# Reading a charged helical surface: a nanobody against a phasin domain

## The problem at this site

Q: What makes this target hard to grip?

A: The target is a phasin domain-containing protein from Halochromatium, and the binder is a nanobody. Phasins are best known for coating the storage granules of bacterial polyesters. The site lies on helices crowded with charge: acidic E33, D41, E48, E84 and E94 sit among basic R34, R38, R45 and K86, with only small or modest uncharged patches such as T37, A83, T87 and L91 between them. A binder must answer charges of both signs and still find something to pack against. Structures and outcomes here are both computed: each shift in binding is a prediction, and no experiment stands behind it.

Target sequence: MNLNDNMKTLNDLTNNSVERMTALGELNMKVAERMATRQMDLFGRWMEQGTKLMRAATEARGYSDLYKTQVDMTKEASEQMMAESKTSLQLATETRDEYRAWFEATMAEMRKGGGLVEATAKA

Starting nanobody, the first baseline: QVQLVESGGGLVQAGGSLRLSCAASESLSGIRYMGWFRQAPGPEREFVATIRWNGGIQYYRNSVKGRFTISRDNAKNTVYLQMNNMKPEDTAVYYCAAIKSYFPVDARYADYWGQGTQVTVSS

Here is the predicted structure of the unmutated complex.
């Protein structure tokens, strides 16, 4: 087998590897943006709950009113926790599937390259 | 005071495509997410797809991932759902939703709803 075929094979493997690592980098950036946006949403929710709690504390008309408000806010927090879990699960599932797709595509490209290198080496 | 107007529903053959549109009557200030839920015969509206109004995060129900694409045009206050490779199980009334809350995949926390548009997929 001649040297030019080996050099072409090496260039193809290098370019494929760069393409796969670039795709991984882009996926990592997408996931990072997704995580950052979700954390900002969670922070916003916590700030709204904190403001609500402070308002209730300054407007309370005695212990009974304060206890009632505390019970109501606890129930609301529980319901929002379940809604958050549903959203978080969906986000986690989407993230897992995207990395799985990258992995499967990368393995497919490596099998093509591996077969090409093996065929060249036999010659 | 936000009014949502859906269009684009109808009858389609299995494997076919439809594109739903949902236009808001007014500016969407304070809206964090917009998207689509659907109700087949039965009591519950199920999440289909939602998109963050000021950002790039999209959420898809697992059964529609890869087939449906949500997009938005903020200048027209409109969200779109491109439904490809449709299946009989996609038959439902599709509702547009605008969401001020932090929970884009939970119908209980959607703030505004459209009238619904029937989508029927024949086999």
């Amino acid at each position: 087998m001649n040297l030019n075929d080996n050099m072409k094979t090496l260039n193809d493997l290098t370019n494929n590897s760069v393409e796969r690592m670039t795709a991984l980098g882009e996926l990592n950036m997408k996931v990072a943006e997704r995580m950052a946006t979700r954390q900002m949403d969670l922070f916003g929710r916590w700030m709204e709950q904190g403001t609500k709690l402070m308002r209730a504390a300054t407007e309370a008309r005695g212990y009974s009113d304060l206890y009632k408000t505390q019970v109501d806010m606890t129930k609301e927090a529980s319901e929002q926790m379940m809604a958050e879990s549903k959203t978080s699960l969906q986000l986690a599932t989407e993230t897992r599937d995207e990395y799985r797709a990258w992995f499967e595509a990368t393995m497919a490209e490596m099998r093509k390259g591996g077969g090409l290198v093996e065929a060249t080496a036999k010659a | 005071q936000v009014q949502l107007v859906e269009s684009g529903g109808g009858l389609v053959q299995a494997g076919g495509s439809l594109r739903l549109s949902c236009a808001a009557s007014e500016s969407l200030s304070g809206i964090r997410y917009m998207g689509w839920f659907r109700q087949a015969p039965g009591p519950e509206r199920e999440f289909v797809a939602t998109i963050r109004w000021n950002g790039g995060i999209q959420y898809y129900r697992n059964s529609v991932k890869g087939r449906f694409t949500i997009s938005r045009d903020n200048a027209k206050n409109t969200v779109y759902l491109q439904m490809n490779n449709m299946k009989p199980e996609d038959t439902a009334v599709y509702y547009c939703a605008a969401i001020k809350s932090y929970f884009p995949v939970d119908a209980r926390y959607a703030d505004y709803w459209g009238q619904g548009t029937q989508v029927t997929v024949s086999s």

## The centre of CDR3 and its surroundings

Q: Y102 in CDR3 lies against the target's D41, G44, R45 and E48. It hydrogen-bonds to E48, and its backbone bonds to R38. What does the swap Y102R do?

A: The mutant is predicted to bind far worse, so the baseline stays. No reliable pose emerges, so its new contacts are unknown. A likely reason is the loss of the aromatic ring that covered this mixed patch.

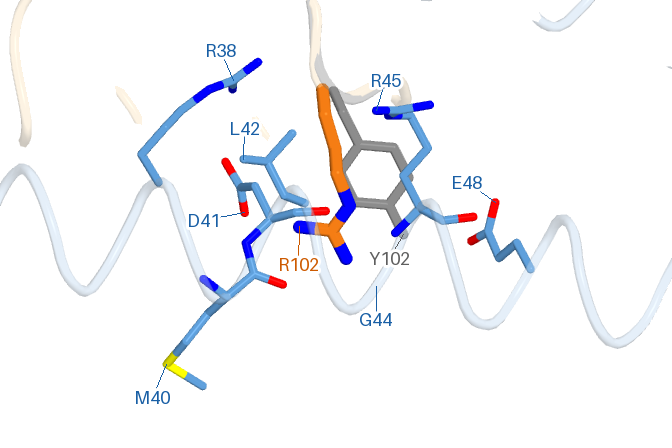
Close-up of Y102R, with the variant laid onto the earlier design's pose: old side chain gray, new one orange, and target residues including R38, D41, R45 and E48 blue. Each close-up shows one of several predicted models, with close polar atoms joined by dashes; the discussion ignores those that don't recur across predictions.

Q: The next mutant carries three swaps: R32L in CDR1, R52V in CDR2 and F103G in CDR3. R32 pairs with the target's E48, R52 pairs with D41 and packs on T37, and F103 packs on R45, Q80, A83 and E84. How does the trio fare?

A: Predicted affinity decreases sharply, and the baseline is kept. Again the model settles on no trustworthy pose. Together the swaps remove two positive charges and a large ring, which probably hurts, but nothing here separates their effects.

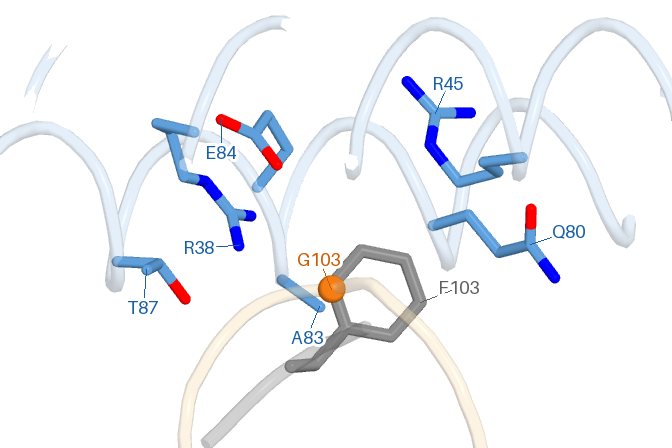
Close-up of F103G, with the variant laid onto the earlier design's pose, beside target residues R45, Q80, A83 and E84.

## The CDR2 face

Q: L28I in CDR1 comes with I57L in CDR2. L28 has no steady contact with the target, while I57 packs on R34 and T37. Does reshaping these greasy side chains matter?

A: The predicted effect is positive, and this mutant becomes the baseline. L57 keeps the contacts of I57, I28 still touches nothing steadily, and the binder's K65 now also packs on the target's E94. These small changes don't clearly explain the gain, nor show which swap earns it.

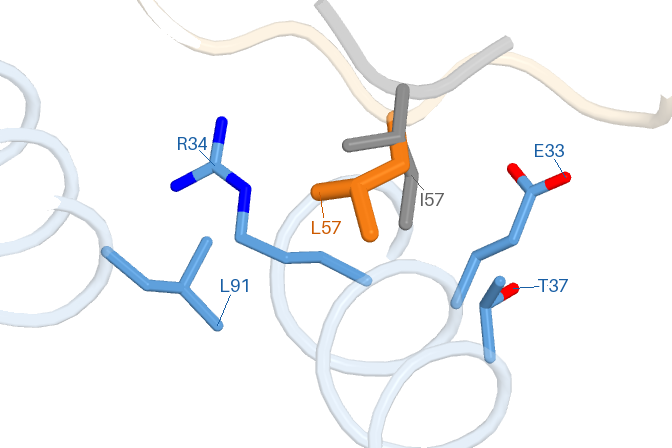
Close-up of I57L beside target residues E33, R34, T37 and L91.

Q: Two neighbours change next, Q58F and Y59V. Q58 only grazes the target's E94, while Y59 packs on T87, Q90 and L91. Can this pair be replaced by purely hydrophobic side chains?

A: Predicted binding is about level, so the baseline remains. F58 still makes only marginal contact with E94. V59 loses T87 but holds Q90 and L91, perhaps because a smaller hydrophobic side chain still suits that patch.

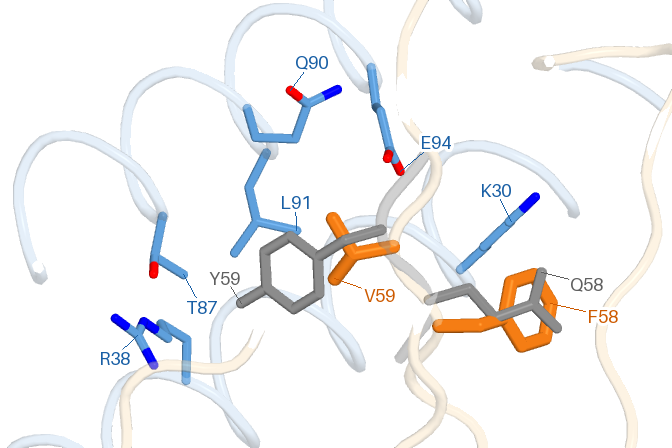
Close-up of Y59V and Q58F beside target residues T87, Q90, L91 and E94.

## CDR3 along the helices

Q: F103 packs on the target's R45, Q80, A83 and E84. What does F103Y add by giving the ring a hydroxyl?

A: Very little: the predicted change is negligible, and the baseline stands. Y103 packs on the same four residues. The shared aromatic ring probably does most of the work here.

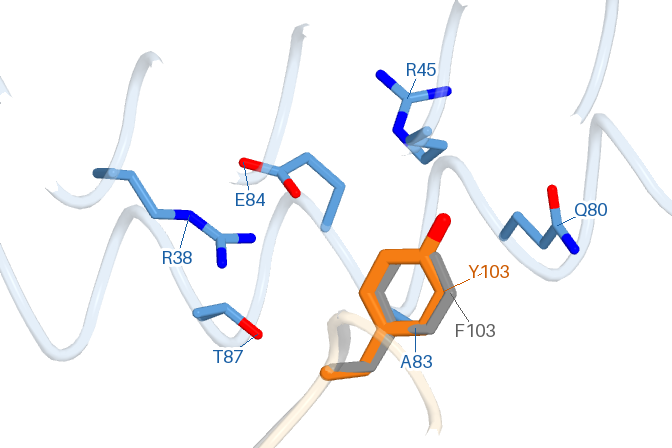
Close-up of F103Y beside target residues R45, Q80, A83 and E84.

Q: D106L and Y109D arrive together. D106 packs on the target's A83 and forms a salt bridge with K86, while Y109 packs on Q80 and A83. What happens when the acid moves from one position to the other?

A: This mutant is predicted to bind much worse and is not carried forward. The pose shifts: L106 now packs on E76, and D109 pairs with the target's K52. Elsewhere, the binder's F47 loses Q90, L57 loses R34 and Y59 loses L91. Leucine cannot replace the charge that met K86, which may contribute, though the two swaps can't be separated.

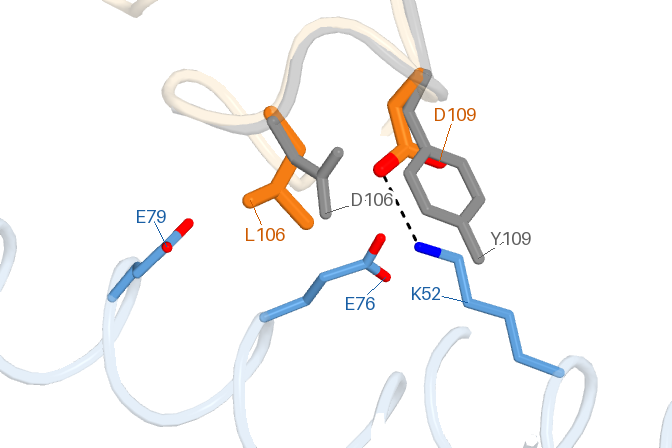
Close-up of Y109D and D106L, with the old binder laid onto the new pose, beside target residues K52, E76 and E79.

Q: Y102R returns, now on the baseline that carries I28 and L57. There Y102 packs on the target's D41, G44, R45 and E48, and its side chain bonds to the backbone of G44. Does the new background change the answer?

A: No. Predicted affinity again falls steeply, and the baseline is unchanged. There is still no dependable pose from which to read contacts. The loss of the aromatic ring remains the simplest explanation.

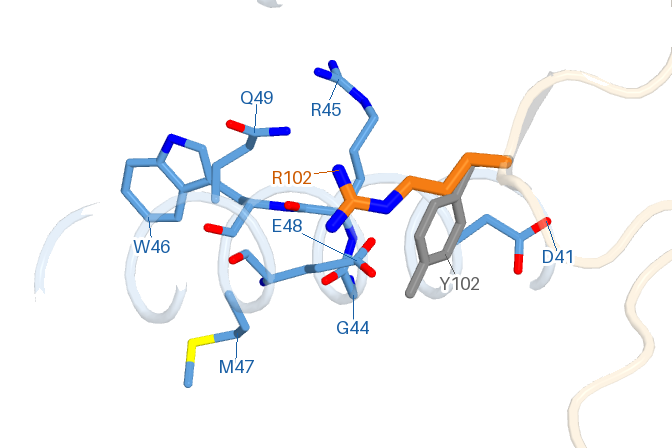
Close-up of Y102R, with the variant laid onto the earlier design's pose, beside target residues D41, G44, R45 and E48.

## Position 57, beside R34 and T37

Q: L57 packs on the target's R34 and T37. Would the larger, aromatic side chain of L57F cover more?

A: It is predicted to bind worse, and the baseline keeps its leucine. F57 stays on R34 and reaches L91, but gives up T37. The ring is probably too bulky for this spot.

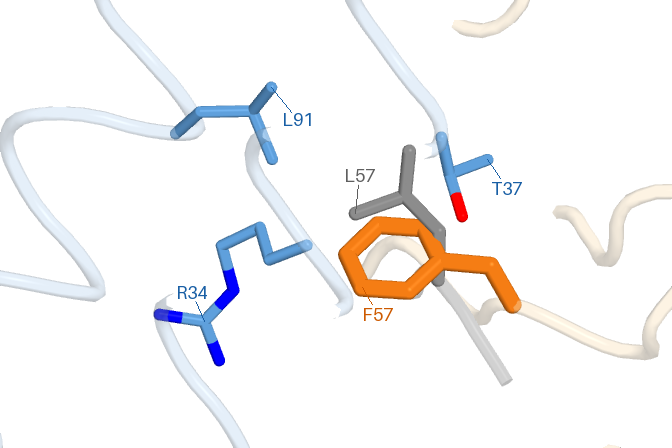
Close-up of L57F beside target residues R34, T37 and L91.

Q: What about going smaller at the same place, with L57V?

A: The predicted effect is positive, and V57 enters the baseline. It packs on E33 as well as R34 and T37, and the backbone of neighbouring G56 now bonds to E33. The binder's K65 moves from E94 and D97 to pack on E98, though it also sits near the like charge of R34. A compact side chain may let the loop sit closer to the helix.

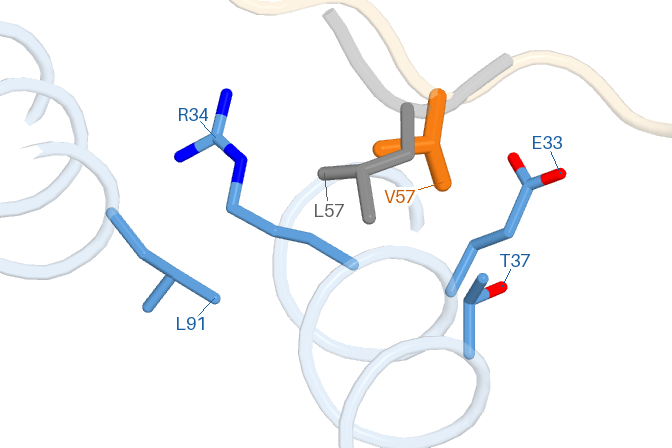
Close-up of L57V beside target residues E33, R34, T37 and L91.

## From CDR1 across to CDR3

Q: Y33 in CDR1 hydrogen-bonds to the target's D41. Y33F removes only the hydroxyl. How much does that matter?

A: A great deal, by this prediction: the mutant is ranked far worse and the baseline holds. No convincing pose is found. Since the hydroxyl is the only difference, losing its polar contact is the likely cause for this pair of side chains.

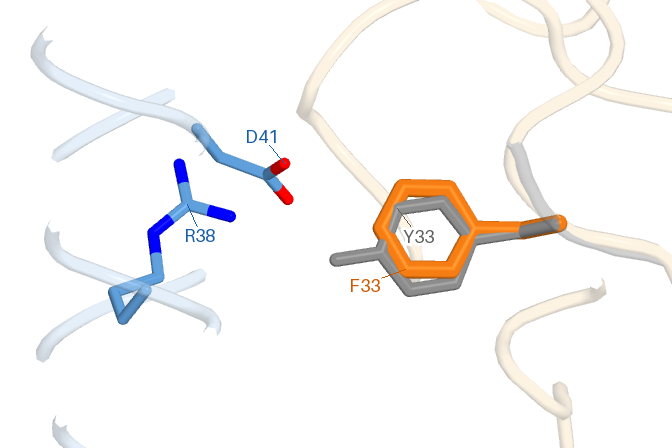
Close-up of Y33F, with the variant laid onto the earlier design's pose, beside target residues R38 and D41.

Q: Y102 still lies over the target's D41, G44, R45 and E48, with hydrogen bonds to E48 and the backbone of G44, while its own backbone bonds to R38. Can Y102L do the job with an uncharged, greasy side chain?

A: Predicted affinity decreases by a large margin, so Y102 stays in the baseline. The model offers no firm pose. Leucine is hydrophobic but has neither ring nor hydroxyl, which suggests that greasiness alone is not enough here.

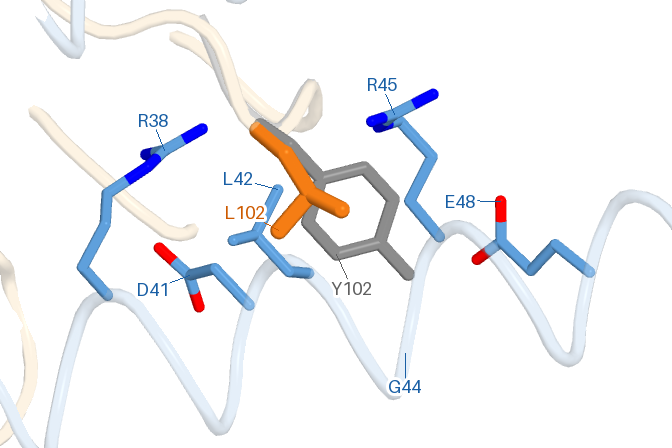
Close-up of Y102L, with the variant laid onto the earlier design's pose, beside target residues R38, D41, G44, R45 and E48.

Q: V57 packs on the target's E33, R34 and T37. V57S is small too, but polar. Is small size sufficient?

A: Apparently not. The swap is predicted to bind far worse, and V57 is retained. With no settled pose there are no new contacts to compare, but the loss of hydrophobic surface is a plausible reason.

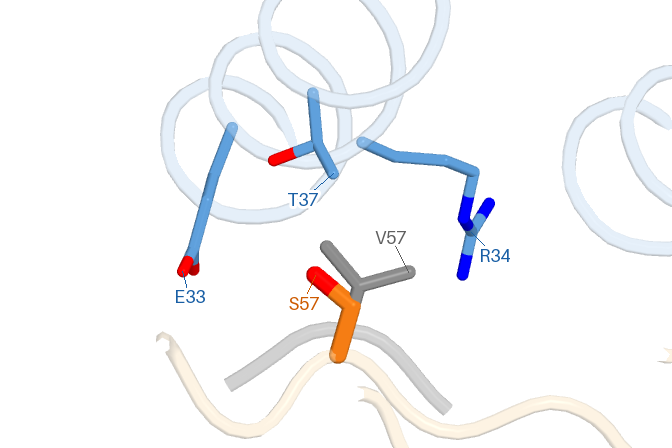
Close-up of V57S, with the variant laid onto the earlier design's pose, beside target residues E33, R34 and T37.

Q: Three swaps now combine: Y33W, Q58T and F103Y. Y33 bonds to the target's D41, Q58 grazes E94, and F103 packs on R45, Q80, A83 and E84. What does the set do?

A: It is predicted to bind better and becomes the baseline. W33 gives up the D41 bond and packs on T37 instead. T58 still only brushes E94, Y103 keeps its four contacts, and the binder's Y59 loses T87. The broad ring of tryptophan may make up for the lost bond, but the gain belongs to the set; F103Y alone, on an earlier baseline, changed little.

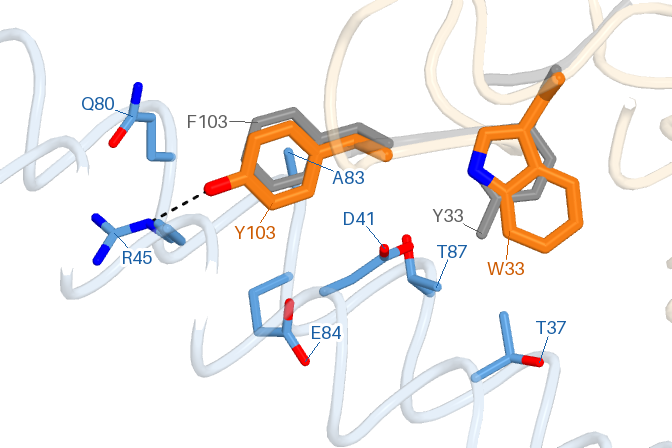
Close-up of F103Y and Y33W beside target residues T37, D41, R45, Q80, A83 and E84.

## CDR2 and CDR3 on the current baseline

Q: Y59 now packs on the target's R34, Q90 and L91. Can the polar, ringless side chain of Y59Q take over?

A: Predicted binding drops severely, and the baseline keeps Y59. No credible pose appears. Glutamine offers less hydrophobic surface, a reason that also fits the milder result when valine stood here.

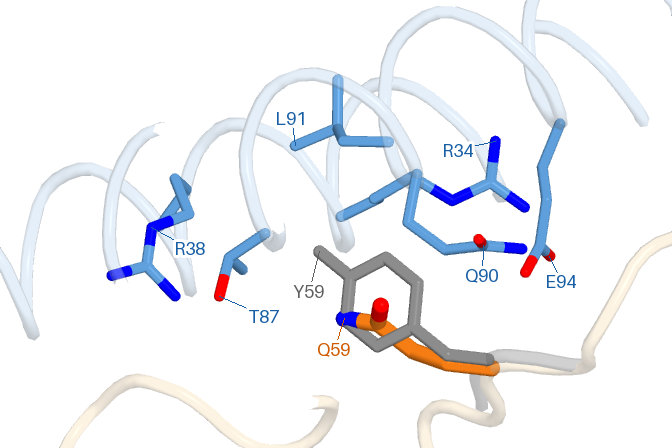
Close-up of Y59Q, with the variant laid onto the earlier design's pose, beside target residues R34, Q90 and L91.

Q: R52L is paired with D106E. R52 packs on the target's T37 and forms a salt bridge with D41; D106 packs on A83 and K86 and pairs with K86. What if one charge goes and the other sits on a longer arm?

A: The predicted effect is strongly negative, and neither swap is kept. The binder adopts a different pose, with L52 on E104 and A105, and E106 pairing with K30 but near the like charge of E98. Losing the positive charge opposite D41 probably matters, though D106E may share the blame.

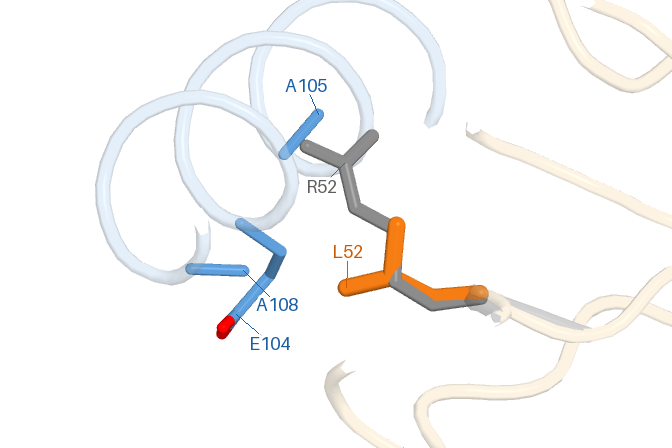
Close-up of R52L, with the old binder laid onto the new pose, beside target residues E104, A105 and A108.

Q: W33Y and V57L restore two earlier side chains together. W33 packs on the target's T37, and V57 on E33, R34 and T37. Is anything lost by going back?

A: Yes: the mutant is predicted to bind worse, and the baseline stays. Y33 regains its bond to D41 and Y59 regains T87, but L57 loses E33, as does the backbone of G56. Lost contact at E33 may outweigh those gains, though the pair hides each swap's share.

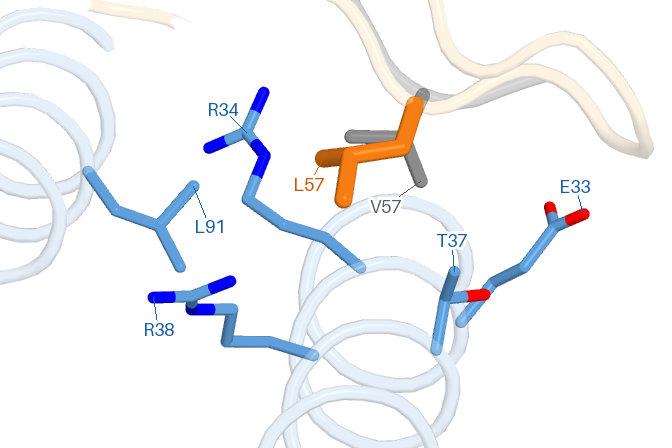
Close-up of V57L beside target residues E33, R34, T37 and L91.

Q: Y102N comes with R108N. Y102 packs on the target's D41, G44 and R45 and bonds to the backbone of G44, while its own backbone bonds to R38. R108 sits near the like charge of K86. Does easing that clash help when the tyrosine goes too?

A: Predicted affinity falls heavily, and the baseline is unchanged. No pose is reliable enough to describe. Losing the ring at 102 is again a likely cause, while the effect of R108N alone stays unknown.

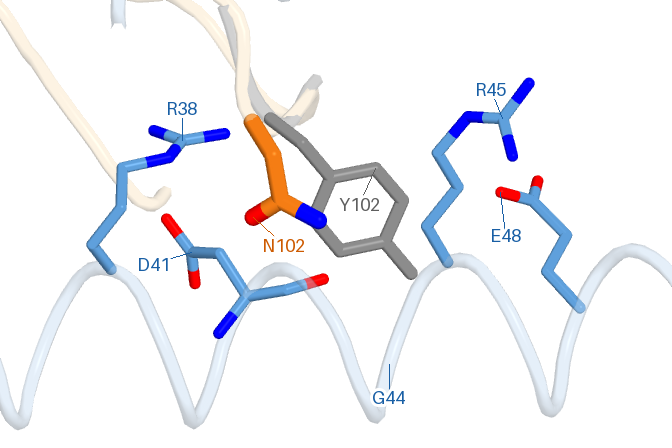
Close-up of Y102N, with the variant laid onto the earlier design's pose, beside target residues R38, D41, G44, R45 and E48.

## The whole interface

Q: Which design leads at the end?

A: The overall best is the baseline with L28I, Y33W, I57V, Q58T and F103Y relative to the start. It is predicted to bind far better than the starting nanobody, with a confident modelled interface. Whether it binds in reality is unknown.

Best design: QVQLVESGGGLVQAGGSLRLSCAASESISGIRWMGWFRQAPGPEREFVATIRWNGGVTYYRNSVKGRFTISRDNAKNTVYLQMNNMKPEDTAVYYCAAIKSYYPVDARYADYWGQGTQVTVSS

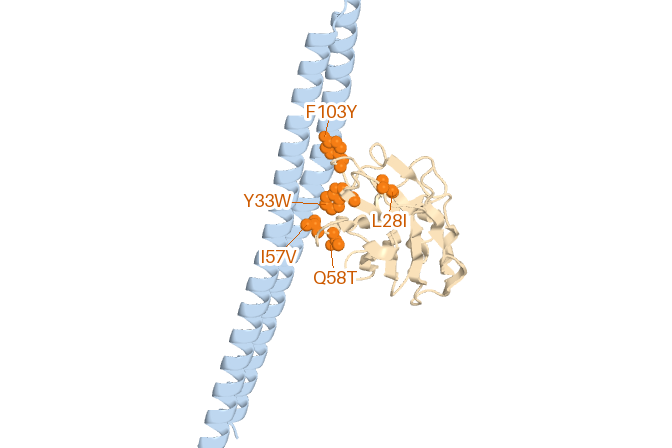
The whole final complex, with the target pale blue, the binder pale orange and the side chains that differ from the start as orange spheres.

Q: What does this target want from a binder?

A: The predictions favor tyrosine at 102, over D41, G44 and R45; arginine, leucine and asparagine all fare far worse there, the last alongside R108N. Position 57 favors a compact hydrophobic side chain: valine beats leucine, phenylalanine is too much, and serine is worse still. Position 59 needs hydrophobic surface against Q90 and L91, so tyrosine suits it, valine seems tolerable and glutamine does not. At 103, phenylalanine and tyrosine look interchangeable.

Position 33 is subtler. Tyrosine far outranks phenylalanine, yet tryptophan appears in the best design without the D41 bond, though it was only tested in company. Charge matching also looks valuable, with R52 facing D41 and D106 facing K86, but those positions changed only in groups, so the advice is to keep them rather than to count on either alone. Avoid trading the central aromatic ring for charge or plain grease, and avoid polar side chains where CDR2 packs on the helices.